# Editing a nanobody against the flagellar protein FliS

The target was FliS from a Planctomycetales bacterium, possibly a single domain of the protein, and the binder was a 118-residue nanobody (VHH). All structures and binding effects here came from computation, not measurement.

Target sequence: MVEAYSTQEANSWTRIEMLIELYDATIAALEDARDAQRENRESDLYSHLLRGNRLMFGIIAGINRDVSEIGGDIERLCLFVVSCIRERNLDPAIKVLQTLRDGFEGIREQAIELERQGEVPDLSTDTSLISVA

Starting nanobody: EVQLVESGGGLVQPGGSLRLSCTASGMTNDFYTMGWYRQAPGNQRELAATILLDIDPKYADSVKGRFTISRDKNTVYLQMNSLKPEDTAVYYCHLSQLLSIGSSVDYWGQGTQVTVSS

Backbone model:
């Protein structure tokens, strides 16, 4: 019998890893939009703004599930970014996203570890691992 | 364990100014809010001002334009100008540290008294 956890770890993403990827993708979309705006490429600009906006709503949906005080502050900043996208005011939007992304990067390893602790299999009839610790 | 050390409270006349400071230690990461909540006698503790990282300060409506929060690494400052008797309260430093998505821990200082008396 194959040990499922050892062979399937490459197929699961933690929430923090998915979130950082969403921030990176959103920043890239807005950087592409800014380049298109500066080069007067209107069709490309519209496409990149739509992509960035869709990714922003994905980020916001993840935050709203578990609102704490700091989660509310992050949501407010993300809504500010959405308004910046609507106004095509991309420099402050990118700066806010980069600041948040760097913050999440700083907790990445801690957040991964906490998520893995929640995925440990249930050993309810065997407490020897707990008592040895 | 996170610890918060507050200073700067005191007695001041209406229209005066005070500056509060709070220094945090023991955090496991840099992703946290800091700020102040205040509690007047007989009232619930309420937000005065907070700041996430070093961006997007947030203020109660009653202090907007008079209070300014700023943060330098692990120290947060509250500049309180044009003080009114209504600002009289114990001001508690507050830190909320993000541990993972949707999971945070709150810490509180001992509080410092601000008294605005004519």
């Amino acid at each position: 019998m194959v040990e499922a956890y050892s062979t399937q770890e490459a197929n699961s993403w933690t929430r923090i890893e998915m979130l950082i990827e969403l921030y990176d993708a959103t920043i890239a979309a807005l950087e592409d939009a800014r380049d298109a705006q500066r080069e007067n490429r209107e069709s490309d600009l519209y496409s990149h703004l739509l992509r960035g906006n869709r990714l922003m709503f994905g980020i916001i949906a993840g935050i709203n599930r578990d609102v704490s005080e700091i989660g509310g502050d992050i949501e407010r900043l993300c809504l500010f970014v959405v308004s910046c996208i609507r106004e095509r005011n991309l420099d402050p939007a990118i700066k806010v996203l980069q600041t948040l992304r760097d913050g999440f990067e700083g907790i990445r390893e801690q957040a991964i570890e906490l998520e893995r602790q929640g995925e440990v299999p249930d050993l309810s009839t065997d407490t020897s691992l707990i008592s040895v610790a | 364990e996170v610890q918060l050390v507050e200073s700067g409270g005191g007695l001041v006349q209406p229209g005066g100014s005070l500056r509060l400071s709070c220094t945090a230690s023991g955090m496991t990461n840099d992703f946290y809010t800091m700020g102040w909540y205040r509690q007047a006698p007989g009232n619930q503790r309420e937000l005065a001002a907070t700041i996430l990282l070093d961006i997007d300060p947030k203020y109660a409506d009653s202090v907007k334009g008079r209070f300014t929060i700023s943060r330098d690494k692990n120290t947060v400052y509250l500049q309180m100008n044009s003080l009114k008797p209504e600002d009289t309260a114990v001001y508690y430093c507050h830190l909320s540290q993000l541990l993972s998505i949707g999971s945070s821990v709150d810490y509180w200082g001992q509080g410092t008294q601000v008294t605005v008396s004519s």

Residues are numbered sequentially along each chain, not by an antibody scheme.

The starting design lay against a mostly helical face of FliS. In CDR1, F31 packed on target I70, I74, G103 and F104. In CDR2, L52 rested on target I70, D73 and I74, and I55 on L77 and T99, while binder D56 and K58 formed salt bridges with target R76 and D73. In CDR3, L98 covered target I70, F104 and I107, and I101 reached R15, I16 and L19. Framework Y37 hydrogen-bonded to target E69.

Each trial edited the baseline, meaning the best design so far, and was compared with it.

## Trial 1: T28->Y/L52->D

Binder T28 grazed target Q110, and L52 packed on I70, D73 and I74. The edited binder was predicted to grip the target far less tightly. No reliable pose emerged. An aspartate between isoleucines and beside acidic D73 could be costly, but the two edits could not be separated. Neither was kept.

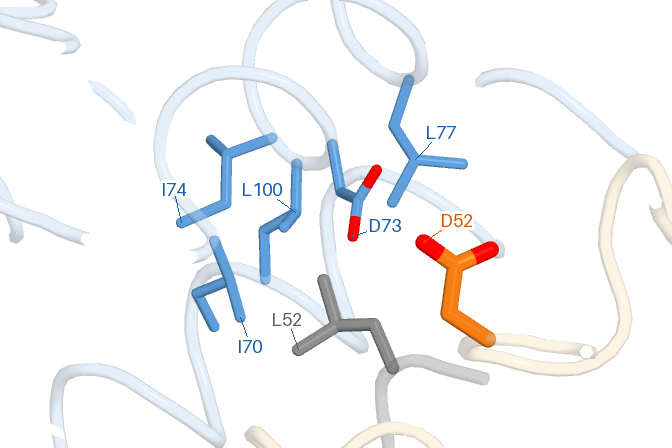
L52->D near target I70, D73 and I74, with the old side chain gray, the new one orange and target residues blue. In every panel, a dashed line is a polar contact in that particular model; some don't hold up in repeat predictions, and the text doesn't count them.

## Trial 2: F31->N/L99->T

Binder F31 lay on target I70, I74, G103 and F104, while L99 brushed I107, Q110, A111 and L114. Bottom line on the pair: much poorer predicted binding. The complex could not be placed with confidence. Both edits traded hydrophobic side chains for smaller polar ones, plausibly giving up buried surface. Both were dropped.

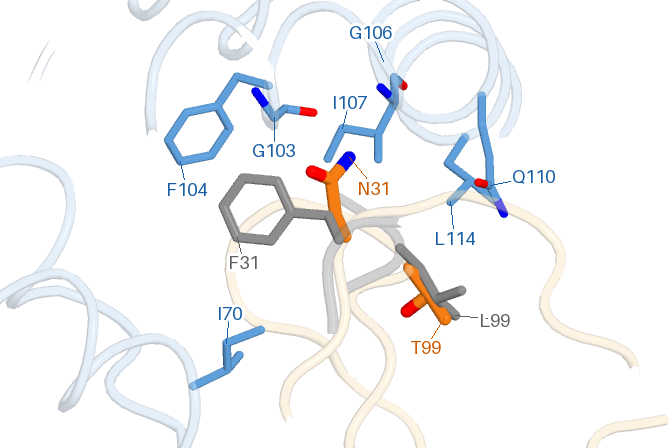
F31->N/L99->T overlaid on the earlier pose, near target G103, F104, I107 and L114.

## Trial 3: N29->V/G102->V

Binder N29 packed on target I107 and hydrogen-bonded to Q110; G102 lightly touched D66. Predicted binding after these edits was far weaker, with no dependable pose. Valine cannot make asparagine's side-chain hydrogen bond, and it restricts a backbone that glycine leaves flexible. Either might have mattered, and the baseline stood.

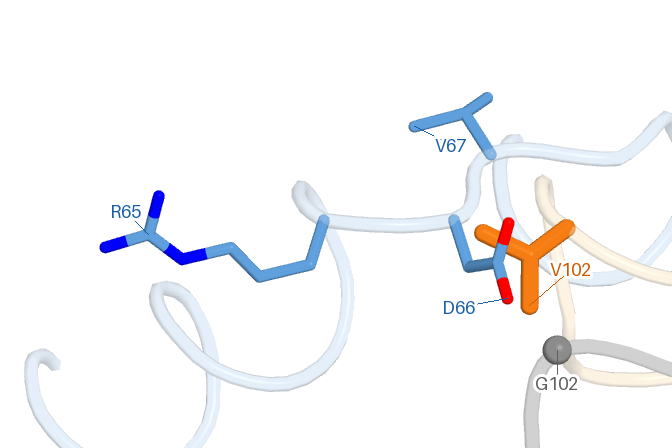
G102->V overlaid on the earlier pose, beside target R65, D66 and V67.

## Trial 4: S100->Y

Binder S100 sat against target A111. The sequence containing S100->Y was predicted to bind much more loosely and gave no trustworthy pose. A serine this close to a helix may leave no room for an aromatic ring. Serine stayed.

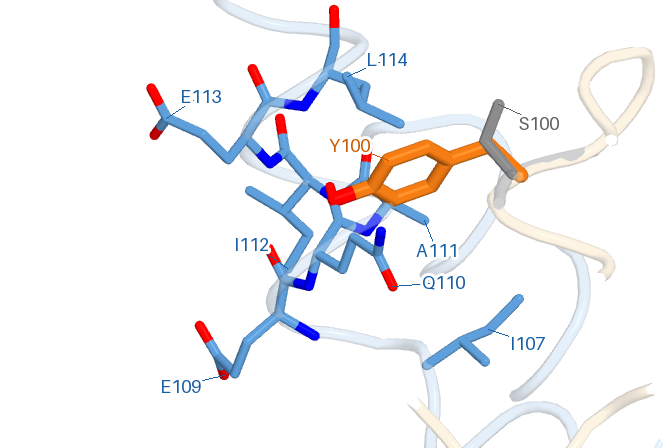
S100->Y overlaid on the earlier pose, near target Q110, A111 and L114.

## Trial 5: T33->N

Binder T33 packed on target I70. The T33->N change seemed to do little to predicted binding. N33 hydrogen-bonded to target D73 instead, and binder F31 gained contact with I107. The new polar bond may simply have offset the lost packing, so the edit was not adopted.

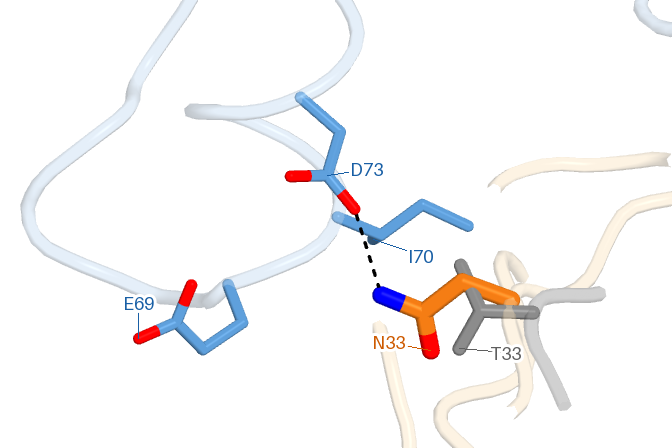
T33->N with target E69, I70 and D73.

## Trial 6: L52->I

Binder L52 nestled against target I70, D73 and I74. With L52->I introduced, the predicted verdict for binding was impairment, and the pose became uncertain. Isoleucine is as hydrophobic as leucine but branches nearer the backbone, suggesting that shape mattered here too. Leucine was retained.

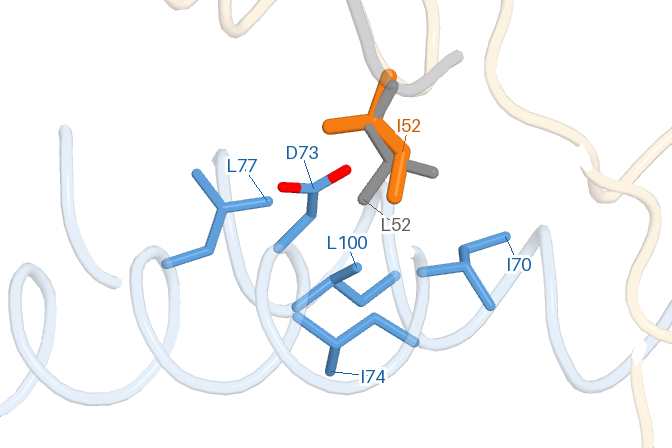
L52->I overlaid on the earlier pose, among target I70, D73, I74 and L77.

## Trial 7: D56->Y

Binder D56 formed a salt bridge with target R76 and touched L77. The D56->Y form was predicted to grip the target more tightly. Y56 packed on D73, R76 and L77 and hydrogen-bonded to R76. Elsewhere, binder K58 gained a salt bridge to target E69, and F31 lost contact with I70.

An exposed salt bridge often yields little because both charges are already well hydrated. The ring probably offered more by covering the helix while keeping a polar link. D56->Y entered the baseline.

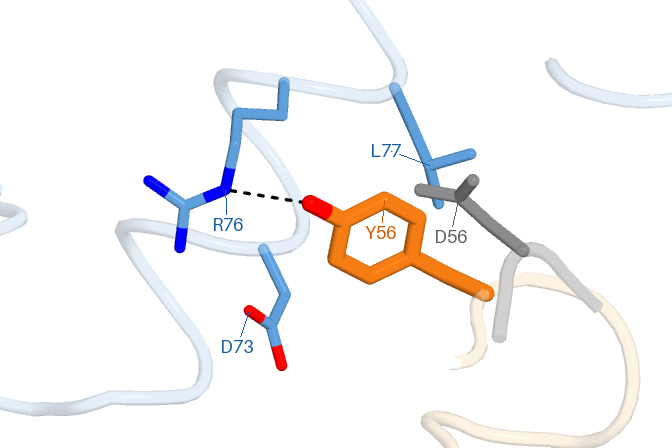
D56->Y with target D73, R76 and L77.

## Trial 8: L52->R

In this baseline, binder L52 packed on target D73. Bottom line on L52->R: far poorer predicted binding. No credible pose was found. Although arginine could in principle pair with D73, its length and charge probably suited the neighboring I70, I74 and L77 badly. The edit was discarded.

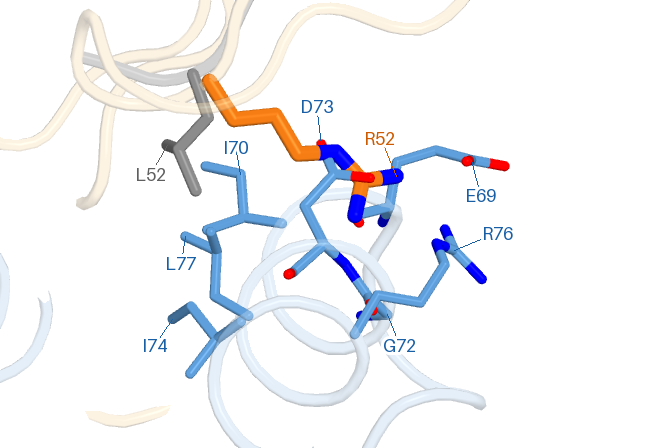
L52->R overlaid on the earlier pose, near target I70, D73, I74 and L77.

## Trial 9: I55->V

Binder I55 touched target L77 and T99. Computed binding after I55->V was weaker. V55 kept T99 but no longer reached L77, so removing one carbon apparently left this hydrophobic site underfilled. The baseline was unchanged.

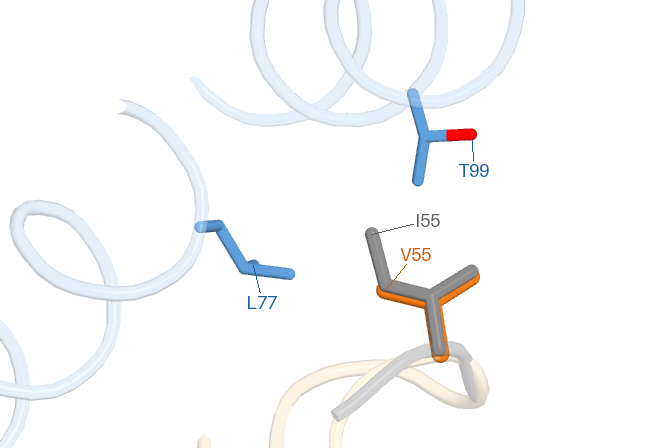
I55->V with target L77 and T99.

## Trial 10: F31->Y

Binder F31 packed on target I74, G103 and F104. The sequence containing F31->Y was expected to bind far more loosely. Y31 kept G103 and F104 but exchanged I74 for I107, and binder Y56 lost its hydrogen bond to target R76. The added hydroxyl probably fitted poorly in this nonpolar site and displaced the ring. Phenylalanine remained.

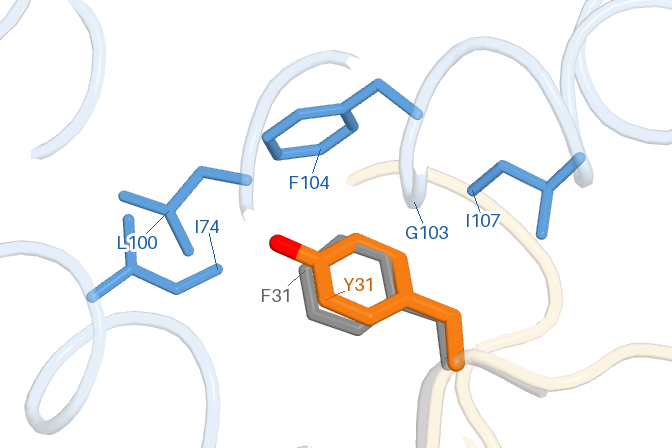
F31->Y among target I74, G103, F104 and I107.

## Trial 11: L98->F

Binder L98 lay across target I70, F104 and I107. The L98->F change seemed to hurt predicted binding badly. F98 touched the same residues, but binder F31 lost target I74. The rigid ring may have crowded the patch it shared with F31, though the contacts alone did not explain so large a drop. It was not kept.

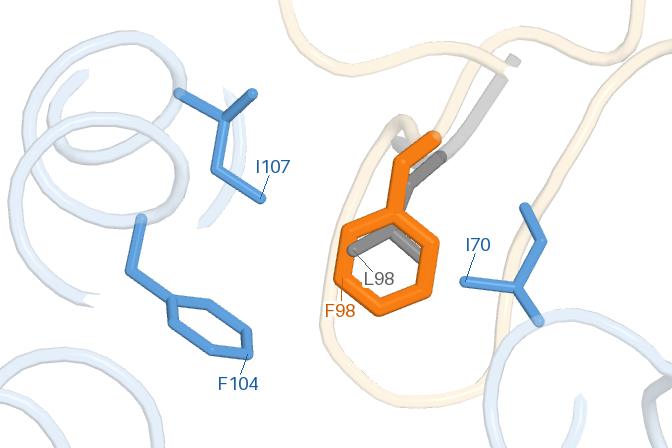
L98->F with target I70, F104 and I107.

## Trial 12: T33->S/L98->M

Binder T33 only skimmed target I70 and D73, while L98 packed on I70, F104 and I107. With both edits introduced, the predicted verdict was improvement. S33 still grazed I70, and M98 kept leucine's partners. Binder L52 regained target I70, while N29 lost its hydrogen bond to Q110.

A flexible methionine and a smaller serine may have let the loops settle around I70, but neither could be credited alone. Both joined the baseline.

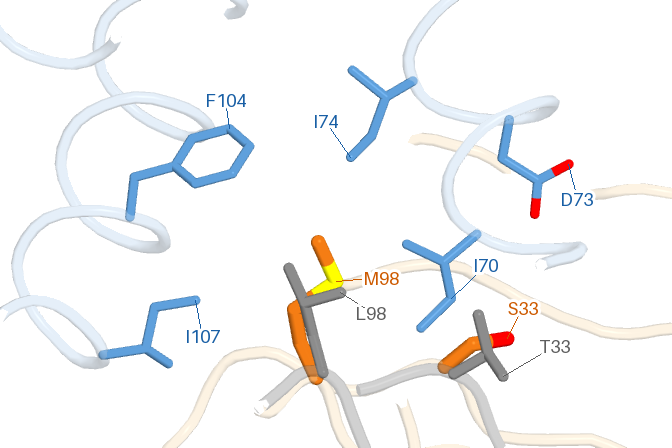
T33->S/L98->M near target I70, D73, F104 and I107.

## Trial 13: I55->L

Binder I55 rested on target L77 and T99. The I55->L form was modelled as gripping the target more tightly. L55 kept both contacts and added V96 and L100. Binder L52 also reached target L77, D54 formed a salt bridge with K95, and Y37 regained its hydrogen bond to E69. In exchange, Y56 stopped packing on D73 and R76, and K58 lost its bridge to E69.

Leucine branches farther from the backbone and probably filled the space between the helices better, consistent with shorter valine falling short. I55->L was carried forward.

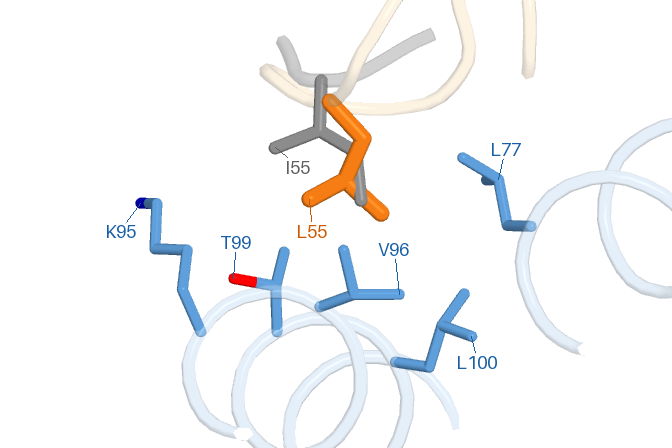
I55->L among target L77, V96, T99 and L100.

## Trial 14: F31->N

Binder F31 now covered target G103, F104 and I107. Bottom line on F31->N: much poorer predicted binding, with no reliable pose. This isolated an edit from trial 2 and showed it could do the damage alone, at least on this baseline. A small amide presumably could not replace a ring lying over glycine and hydrophobic side chains. F31 stayed.

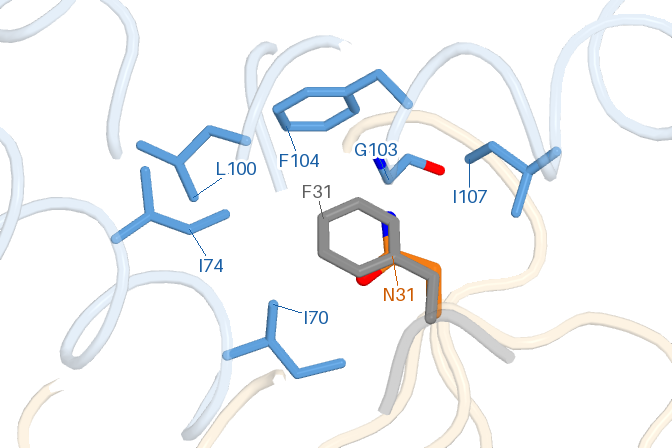
F31->N near target G103, F104 and I107.

## Trial 15: S100->N

Binder S100 contacted target A111 and L114. Predicted binding after S100->N was about the same. N100 kept A111 but not L114. The site seemed to tolerate a modest polar side chain without rewarding it, and the baseline kept serine.

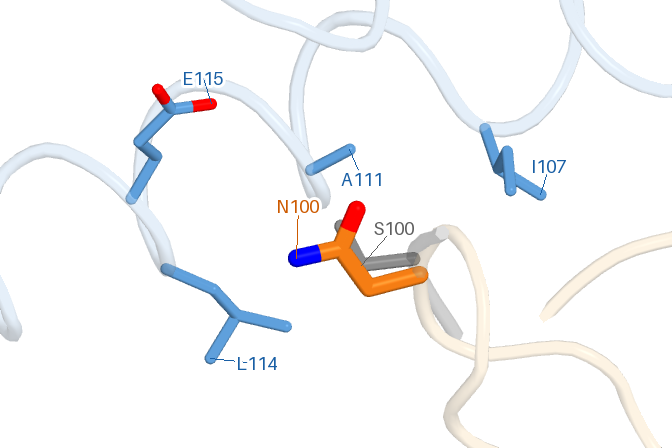
S100->N with target A111, L114 and E115.

## Trial 16: N29->S

Binder N29 packed on target I107. The sequence containing N29->S was predicted to bind with roughly unchanged tightness. S29 only brushed I107. Binder L99 gained a backbone hydrogen bond to target Q110, while D54 lost its bridge to K95. These shifts may have cancelled, or asparagine may have been contributing little. The edit was not adopted.

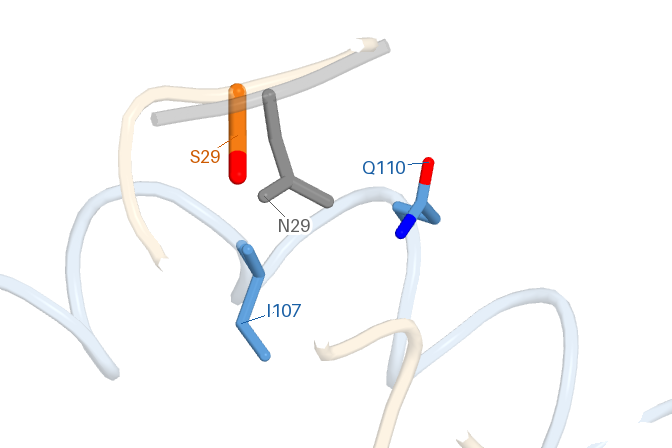
N29->S with target I107 and Q110.

## Trial 17: S100->V

Binder S100 lay against target A111 and L114. The S100->V change seemed to hurt predicted binding. V100 kept both partners and binder I101 gained target F104, but the D54 bridge to K95 disappeared. That bridge was also lost harmlessly in trial 16, so the contacts gave no clear explanation. Valine's branching may have fitted less well than serine or asparagine. Serine was retained.

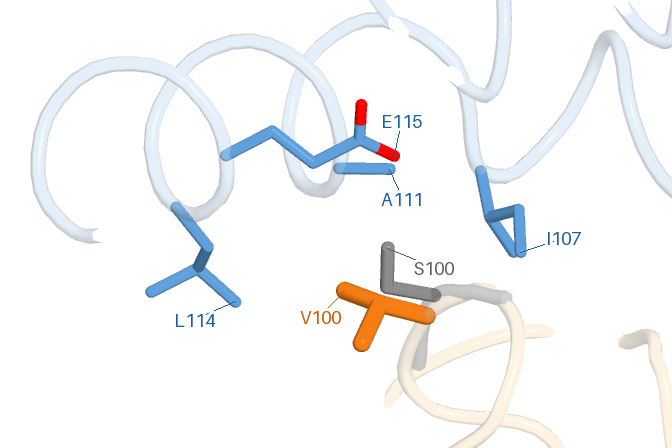
S100->V with target I107, A111 and L114.

## Trial 18: T28->S/F31->V

Binder T28 grazed target Q110, and F31 packed on G103, F104 and I107. With this pair introduced, the predicted verdict was severe impairment. V31 lost F104, which binder M98 picked up. New hydrogen bonds linked binder S28, S33 and S96 to target Q110, D73 and I70, the first and last involving backbone. Binder D54 lost target K95, and S100 lost A111.

The extra polar bonds did not compensate. Loss of the ring was the likelier cause, given the other F31 variants, although this trial did not isolate it. Neither edit was kept.

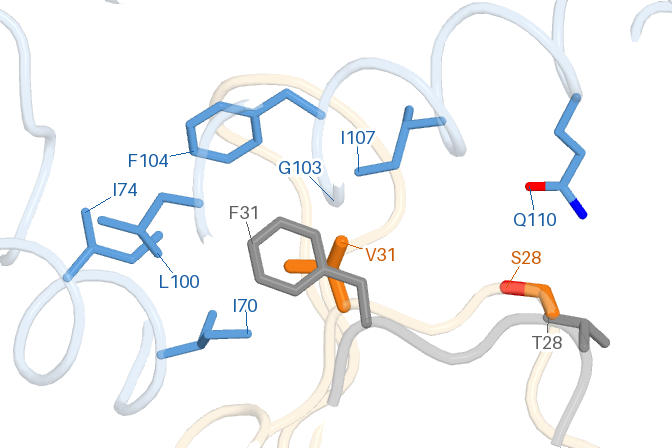
T28->S/F31->V near target G103, F104, I107 and Q110.

## The final design

The best design came from trial 13 and carried T33->S/I55->L/D56->Y/L98->M. It was predicted to bind far better than the start, with a confidently modelled interface. In it, Y56 packed on target L77, F80 and V96 and made a backbone hydrogen bond with R76.

Final sequence: EVQLVESGGGLVQPGGSLRLSCTASGMTNDFYSMGWYRQAPGNQRELAATILLDLYPKYADSVKGRFTISRDKNTVYLQMNSLKPEDTAVYYCHLSQMLSIGSSVDYWGQGTQVTVSS

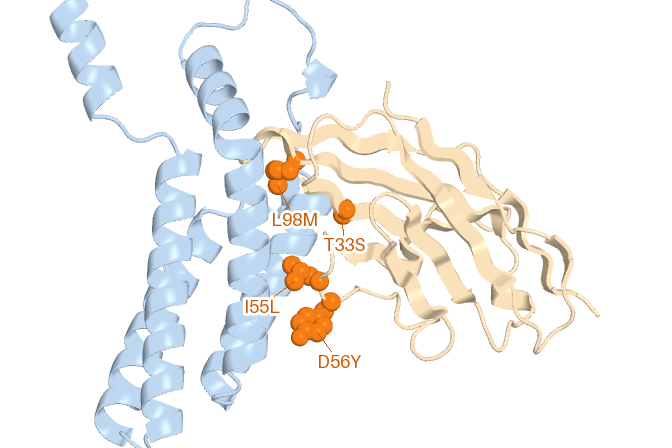
The whole final complex, with the target pale blue, the binder pale orange and side chains that differ from the start as orange spheres.

## What FliS wants from a binder

The predictions favored close-fitting hydrophobic side chains on two neighboring patches. Over target I70, G103, F104 and I107, they favored phenylalanine at binder position 31 and methionine at 98, the latter tested only together with serine at 33. Along target I70, L77, F80, V96, T99 and L100, they favored leucine at 52 and 55 and tyrosine at 56, even at the cost of a salt bridge. Binder I101 on target R15, I16 and L19, and Y37 on E69, also contributed contacts but were never varied.

The edges were more forgiving, accepting asparagine or serine at binder positions 29 and 100, and asparagine for threonine at 33. The predictions disfavored shrinking F31 or adding polarity to it, charge at 52, branching near the backbone at 52, 55 or 100, and aromatic bulk at 98 or 100. Overall, they rewarded fit to the hydrophobic surface more reliably than added hydrogen bonds.